# A nanobody against a Sulfuriferula thioredoxin-like protein

## The starting design

The target was a thioredoxin-like fold domain-containing protein from Sulfuriferula, and the binder was a nanobody (VHH). All structures and binding effects were computed rather than measured.

Target sequence: MKLTALFLMGILAWTGLSPARAATPNVPYSTNLKADAELAKSRGVPIMIMFGAPHCPYCERLLNEFLLPMRRNPEYAKKVLMRRVEVGSTQSLIDFDGKRTTQGDFARLHRIGLSPTIVVFDYRGNTVADPLVGLGPVDYYGGYLDAAIDAGLSKVASSKLAQRLN

Starting nanobody: QVQLQESGGGLVQPGGSLRLSCAASGSIFLLIYGGWYRQDPGKGRELVALIFNNGLTVYAGSVKGRFTISRDNAKNTVYLEMSSLKPEDTAVYYCNANIALSPSSMREFWGQGTQVTVSS

Folding the sequences together gives this model.
């Protein structure tokens, strides 16, 4: 009887001590773009969405080599709100207008035909530049991400100035 | 099966012009980016120019203002117009392209190289 209780505690302790794989901080999937837009507006930043797919090696490279390092850098926290949307997913999503849709239907609306694709939006849900389709060489792609983010920051700043003048 | 076909190299005098072409053939969903690297004997490859599918371009500082990269998406072809050529531009020029084979599968491809020689 005492050995059975130690065996059960040992099993529970062993299963409870099995480390869950430490989750690498990731770019969150959006569930509500209207709420994301309100947050982005309050921070004065654009929203950058990575459209990706499961089992997509180039999506993983874009995340690991660019977006995750940028997300850990406090300078980028002041410049951009990052989100993911999964192409072809039936997972629920509230769009920029507050309308219920899916992640897959939102990607289709934006004509996302290839993963990964980066699109930068202002907090009104308007695109600020042409999509960045695919991935570039490591030495040069970061500059195109920065240019898209900076275009979004400029558009957001101009929109706030226009609102003050009205 | 995707292959890159390069053309347009050769011998030219200083100040001259050449046009390089790189055509991707095979089953291609999208040409993501294309361009050229160049290599002197015994050295590593250096970037010359790249063009992305949305028209964004990158140039090496040594060629900016003299070289122009362009693309024809209907032909899956990238062009490098080289003008005001200098002896320092003498190299083997390699076409480089990243090509989507499907909506979620892409690979990098290299051409065989095209000799460009600039000398009197």
């Amino acid at each position: 009887m005492k050995l059975t209780a130690l065996f059960l505690m040992g099993i529970l302790a062993w299963t409870g001590l099995s480390p869950a794989r430490a989750a690498t901080p990731n770019v969150p999937y959006s569930t509500n773009l209207k709420a994301d837009a309100e947050l982005a507006k309050s921070r004065g930043v654009p929203i950058m969405i990575m459209f990706g797919a499961p089992h997509c090696p180039y999506c993983e490279r874009l995340l690991n080599e660019f977006l995750l390092p940028m997300r850990r850098n406090p300078e980028y926290a002041k410049k951009v709100l990052m989100r993911r949307v999964e192409v072809g997913s039936t997972q629920s999503l509230i769009d920029f207008d507050g309308k219920r849709t899916t992640q897959g239907d939102f990607a289709r609306l934006h004509r996302i035909g290839l993963s990964p694709t980066i699109v930068v939006f202002d907090y009104r849900g308007n695109t600020v530049a042409d999509p960045l389709v695919g991935l570039g060489p490591v030495d040069y792609y970061g500059g195109y991400l920065d240019a898209a983010i900076d275009a979004g920051l400029s558009k957001v700043a101009s929109s706030k100035l226009a609102q003050r003048l009205n | 099966q995707v292959q890159l076909q390069e053309s347009g190299g050769g011998l030219v005098q200083p100040g001259g012009s050449l046009r390089l072409s790189c055509a991707a053939s095979g089953s291609i969903f999208l040409l993501i980016y294309g361009g050229w690297y160049r290599q002197d004997p015994g050295k590593g490859r250096e970037l010359v120019a790249l063009i992305f599918n949305n028209g964004l371009t990158v140039y090496a500082g040594s060629v900016k203002g003299r070289f122009t990269i362009s693309r024809d998406n209907a032909k899956n072809t990238v062009y490098l117009e080289m003008s005001s050529l200098k002896p320092e531009d003498t190299a083997v020029y390699y076409c480089n392209a990243n090509i989507a084979l499907s909506p979620s599968s892409m690979r990098e491809f290299w051409g065989q190289g095209t000799q460009v020689t600039v000398s009197s």

Residues are numbered sequentially along each chain, not by an antibody scheme.

The nanobody engaged the target with all three of its binding loops, the CDRs. In CDR1, Phe29, Leu30 and Ile32 gathered around target Leu114, while Tyr33 lay against target Gly136 and Pro137. In CDR2, Leu50, Phe52, Leu56 and Val58 covered a largely hydrophobic surface formed by target Gly136, Pro137, Tyr140 and Tyr144, with help from framework Leu47. In CDR3, Asn98 hydrogen-bonded to target Tyr58, Pro103 paired backbone to backbone with target Ser115, and Met106 rested against target Tyr58, Leu114 and Gly134. Most of this target surface was loop, although Tyr58 and Tyr144 belonged to helices.

## p.Arg107Glu

Once p.Arg107Glu was introduced into CDR3, the predicted interaction with the target strengthened, and this variant became the running best. Arginine and glutamate both only grazed target Tyr58, so direct contacts did not explain the gain. Reversing the charge may have altered longer-range electrostatics or the loop's preferred shape.

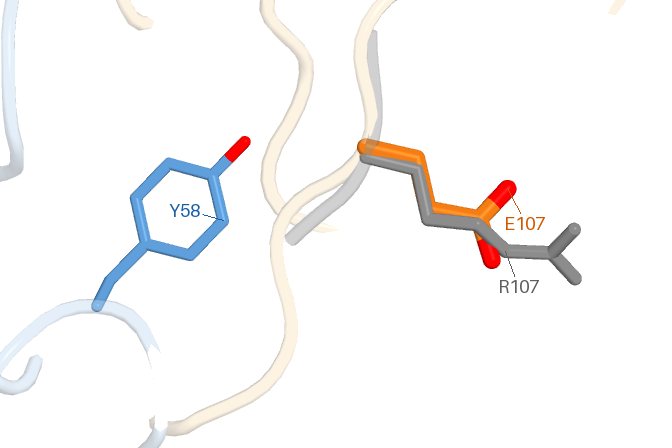
The p.Arg107Glu site beside target Tyr58, with the old side chain in gray, the new one in orange and the target in blue. Dashes in these pictures mark polar contacts in a single prediction; the text goes by what most predictions agree on, which may be fewer bonds.

## p.Asn53Ile

Next it was p.Asn53Ile, in CDR2, that was evaluated, and the variant was predicted to bind more loosely than the running best. Asn53 had hydrogen-bonded to the backbone of target Val133. Isoleucine leaned on the same residue, but its hydrocarbon side chain could not form that bond. The target backbone here probably preferred a polar partner.

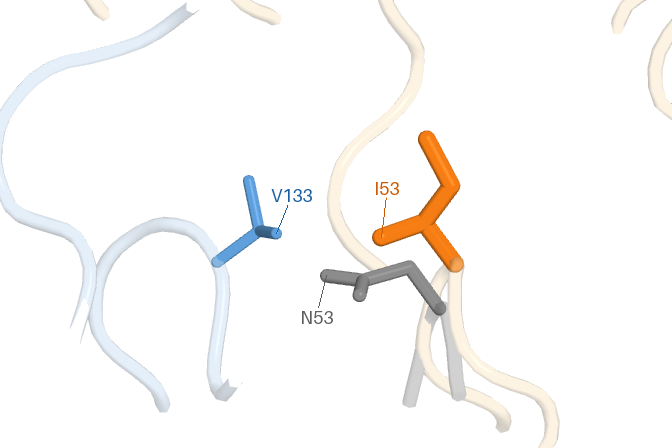
The p.Asn53Ile site with target Val133.

## p.Phe52Asp

Had p.Phe52Asp been adopted in CDR2, the target would have been held far more weakly, according to the prediction. The phenyl ring had contacted target Leu132 and Tyr144, whereas aspartate kept only Tyr144. Hydrogen bonds shifted elsewhere too, and binder Asn53 lost its bond to target Val133. Placing a short, charged group in hydrophobic surroundings likely cost both packing and hydration.

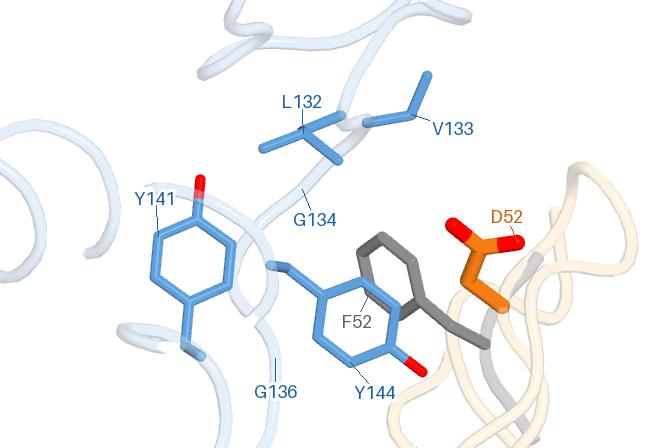
The p.Phe52Asp site among target Leu132, Val133, Gly136, Tyr141 and Tyr144.

## p.Tyr33Lys

Carrying p.Tyr33Lys in CDR1, the binder was severely impaired in predicted binding relative to the running best. Tyr33 had covered target Gly136 and Pro137, a shallow surface well suited to a flat ring. The lysine variant could not be placed reliably on the target, so its contacts were unknown, but losing the ring was a plausible cause.

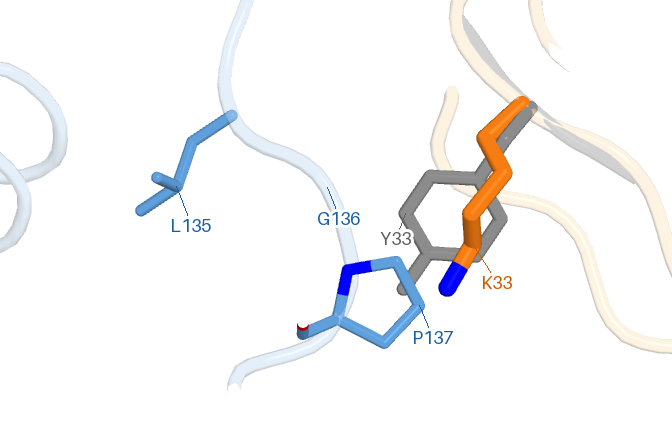
The p.Tyr33Lys variant laid onto the earlier design's pose, with target Leu135, Gly136 and Pro137.

## p.Glu107Ala

Predicted binding after p.Glu107Ala deteriorated, so glutamate stayed in CDR3. Alanine, like glutamate, merely brushed target Tyr58, and the contacts again offered no explanation. Since glutamate outperformed both arginine and alanine, the negative charge itself may have helped.

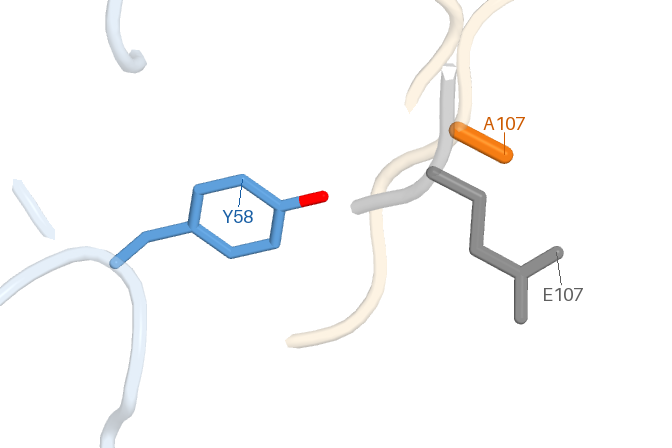
The p.Glu107Ala site beside target Tyr58.

## p.Leu50Ile

The bottom line on p.Leu50Ile, in CDR2, was poorer predicted binding. Isoleucine retained leucine's contact with target Pro137 and added target Tyr140, so no lost contact accounted for the result. Its branch lies closer to the backbone, which may have made for a less comfortable fit.

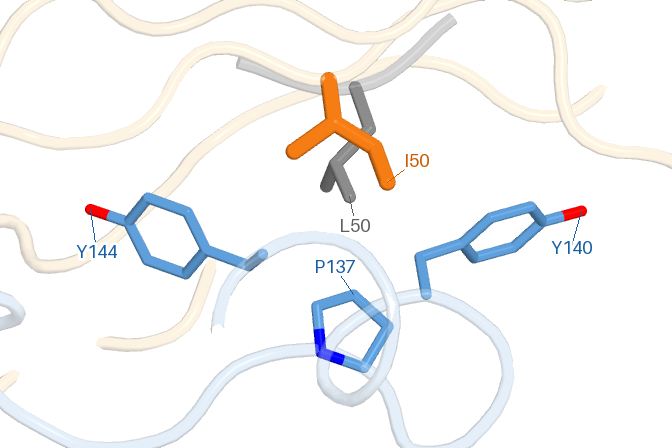
The p.Leu50Ile site with target Pro137, Tyr140 and Tyr144.

## p.Val58Pro

Once p.Val58Pro was introduced into CDR2, the modelled interaction weakened. Valine had rested on target Tyr140, and proline touched both Tyr140 and Tyr144. The penalty may instead have arisen within the nanobody, because proline restricts backbone geometry and lacks the amide hydrogen used in strand pairing.

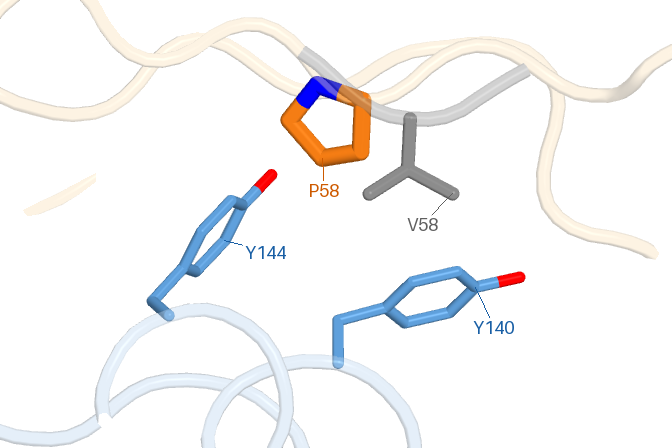
The p.Val58Pro site with target Tyr140 and Tyr144.

## p.Asn54Ala

It was p.Asn54Ala, also in CDR2, that was evaluated next, and the variant was predicted to bind more tightly, becoming the running best. Asn54 had hydrogen-bonded to the backbone of target Pro131 in the starting design, but by this stage it only skimmed target Asp130, Pro131 and Leu132. Alanine made no stable contact of its own.

Nearby, however, binder Phe52 gained contacts with target Val133, Leu135 and Pro137, while in CDR3 Met106 lost target Leu114. Trimming a poorly engaged polar side chain may have let the aromatic ring settle more closely.

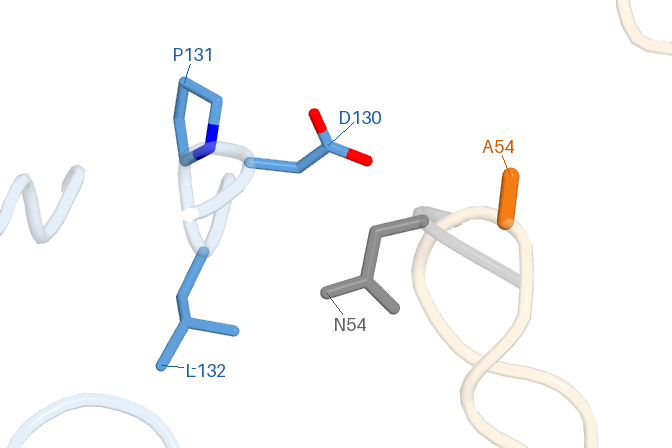
The p.Asn54Ala site with target Asp130, Pro131 and Leu132.

## p.Pro103Ser

Had p.Pro103Ser been adopted in CDR3, the predicted hold on the target would have been about equally tight, and the running best kept proline. Both residues made the same backbone-to-backbone hydrogen bond with target Ser115. That bond involved no side-chain atoms, which probably explained the tolerance.

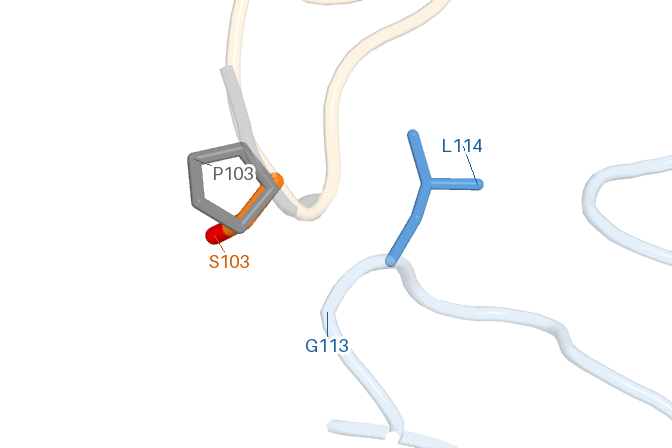
The p.Pro103Ser site with target Gly113 and Leu114.

## p.Met106Gln

Carrying p.Met106Gln in CDR3, the binder was improved in predicted binding and replaced the running best. Methionine had contacted target Tyr58 and Gly134. Glutamine kept both, reached target Leu135 and hydrogen-bonded to its backbone. Elsewhere, binder Ser104 met target Cys56, while binder Asn98 lost its hydrogen bond to target Tyr58.

Glutamine has about the reach of methionine but ends in an amide, so it likely preserved the packing while satisfying a polar backbone group.

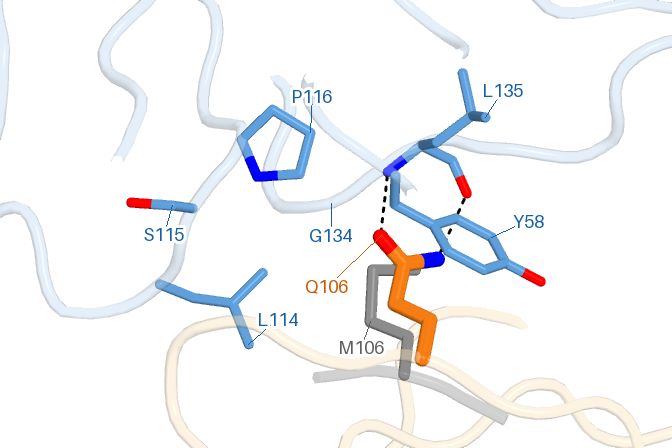
The p.Met106Gln site among target Tyr58, Leu114, Ser115, Pro116, Gly134 and Leu135.

## p.Pro103Ser alongside Gln106

Computed binding after p.Pro103Ser, now in the presence of Gln106, remained comparable, and proline was again retained. The backbone bond to target Ser115 persisted, suggesting that the nearby glutamine had not changed what this position needed.

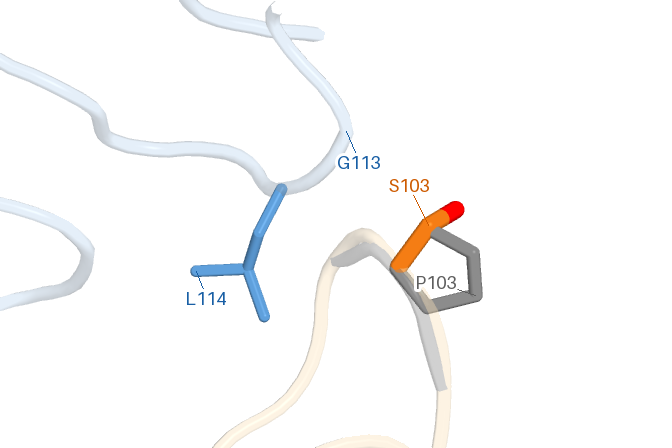
The p.Pro103Ser mutation beside target Gly113 and Leu114.

## p.Leu56Phe

For p.Leu56Phe, in CDR2, the bottom line was poorer computed binding. Leucine had lain against target Tyr144, and phenylalanine extended to target Gly143 and Ala147 as well. Despite some gains elsewhere, binder Leu30, Leu50 and Phe52 lost their respective contacts with target Leu114, Pro137 and Leu132. The larger ring may have nudged the nanobody out of its better seating.

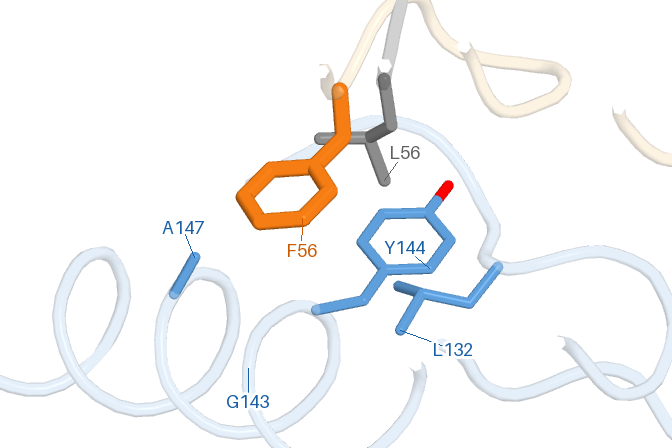
The p.Leu56Phe site with target Leu132, Gly143, Tyr144 and Ala147.

## p.Ser104Asn

Once p.Ser104Asn was introduced into CDR3, the predicted interaction persisted essentially unaltered, and serine stayed. Either small polar residue sat against target Cys56. Binder Leu50 lost contact with target Tyr140, apparently at little cost.

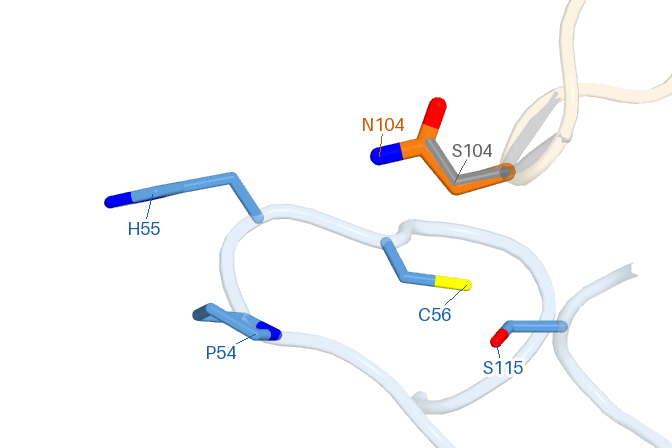
The p.Ser104Asn site with target Pro54, His55, Cys56 and Ser115.

## p.Asn98Asp

When p.Asn98Asp was evaluated in CDR3, the result was a looser predicted binder than the running best. Both residues made only glancing contact with target Tyr58, but binder Gln106 lost its contact with target Gly134. Asparagine and aspartate are nearly identical in shape, so the new charge or the loss of a hydrogen-bond donor may have disturbed the loop.

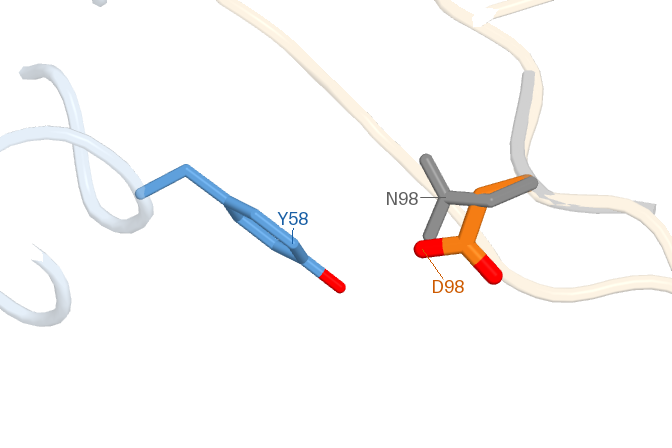
The p.Asn98Asp site beside target Tyr58.

## p.Phe52Trp

Had p.Phe52Trp been adopted in CDR2, the modelled hold on the target would have been far weaker. Phe52 by now nestled among target Leu132, Val133, Gly136, Pro137, Tyr141 and Tyr144. Tryptophan kept most of this packing and hydrogen-bonded to the backbone of target Val133. However, binder Asn53 lost its own bond to that backbone, and binder Leu30 lost target Leu114.

The bulkier indole probably made its bond at its neighbor's expense. Together with the aspartate result, this suggested a site closely matched to a phenyl ring.

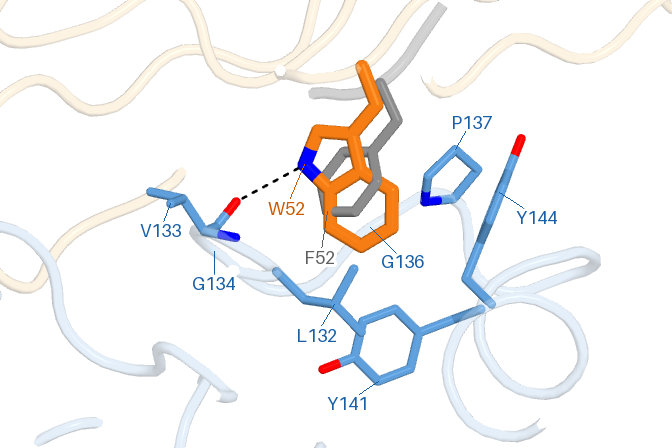
The p.Phe52Trp site among target Leu132, Val133, Gly136, Pro137, Tyr141 and Tyr144.

## p.Tyr33Ile

Carrying p.Tyr33Ile in CDR1, the binder was greatly impaired in predicted binding. Where tyrosine had covered target Gly136 and Pro137, isoleucine scarcely reached them or Leu135. Binder Phe52 also lost target Leu132 and Val133, and binder Leu30 lost target Leu114. Neither a long charged chain nor a compact hydrophobic one had replaced tyrosine, which pointed to a need for its broad ring.

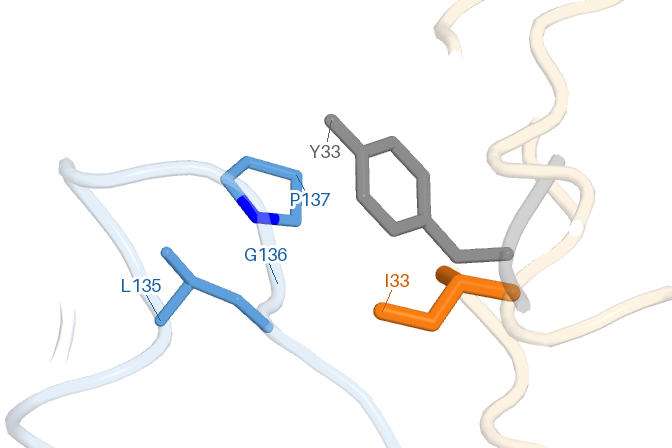
The p.Tyr33Ile site with target Leu135, Gly136 and Pro137.

## p.Gln106Asn

Predicted binding after p.Gln106Asn, in CDR3, deteriorated sharply. Asparagine kept contact with target Tyr58 but lost Gly134 and Leu135, including the backbone hydrogen bond, and binder Leu30 lost target Leu114. The same amide, on a chain one methylene shorter, apparently could not span the distance.

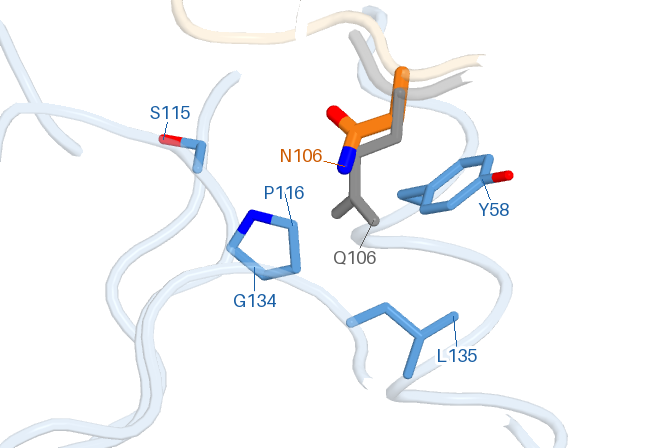
The p.Gln106Asn site with target Tyr58, Ser115, Pro116, Gly134 and Leu135.

## The final design

The best design overall combined p.Asn54Ala, p.Met106Gln and p.Arg107Glu. It was predicted to bind far better than the starting nanobody, and its interface was modelled with confidence.

Final nanobody: QVQLQESGGGLVQPGGSLRLSCAASGSIFLLIYGGWYRQDPGKGRELVALIFNAGLTVYAGSVKGRFTISRDNAKNTVYLEMSSLKPEDTAVYYCNANIALSPSSQEEFWGQGTQVTVSS

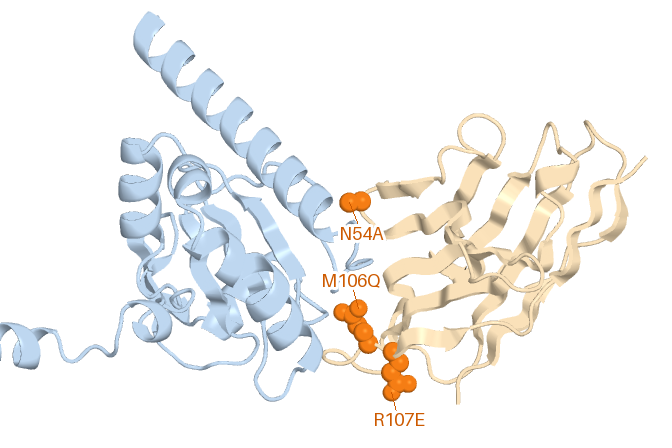
The final complex, with the target in pale blue, the binder in pale orange and binder Ala54, Gln106 and Glu107 side chains as orange spheres.

## What this target wants from a binder

The predictions favored closely fitted aromatic rings at the center of the interface: binder Tyr33 over target Gly136 and Pro137, and binder Phe52 between that target loop and the helix bearing Tyr141 and Tyr144. Around them, binder Leu50, Leu56 and Val58 covered target Pro137, Tyr140 and Tyr144, each faring better than the alternative tried. Binder Phe29, Leu30 and Ile32 surrounded target Leu114, although their preferences went untested.

The predictions also favored amides that could reach the target's loop backbone, with binder Asn53 bonding to target Val133 and binder Gln106 to target Leu135. At the binder's margins, they preferred glutamate at 107 and a small alanine at 54, which ended up against target Asp130. Serine at 103 and asparagine at 104 were tolerated.

The changes to avoid, by these predictions, were above all removing the ring at binder position 33, putting a charged or bulkier residue at 52, and shortening the amide at 106. A hydrophobic residue at 53, isoleucine at 50, added bulk at 56, proline at 58 and an acid at 98 were also disfavored. Several of those variants touched more of the target at the mutated position, so extra local contact alone was a poor guide to predicted binding.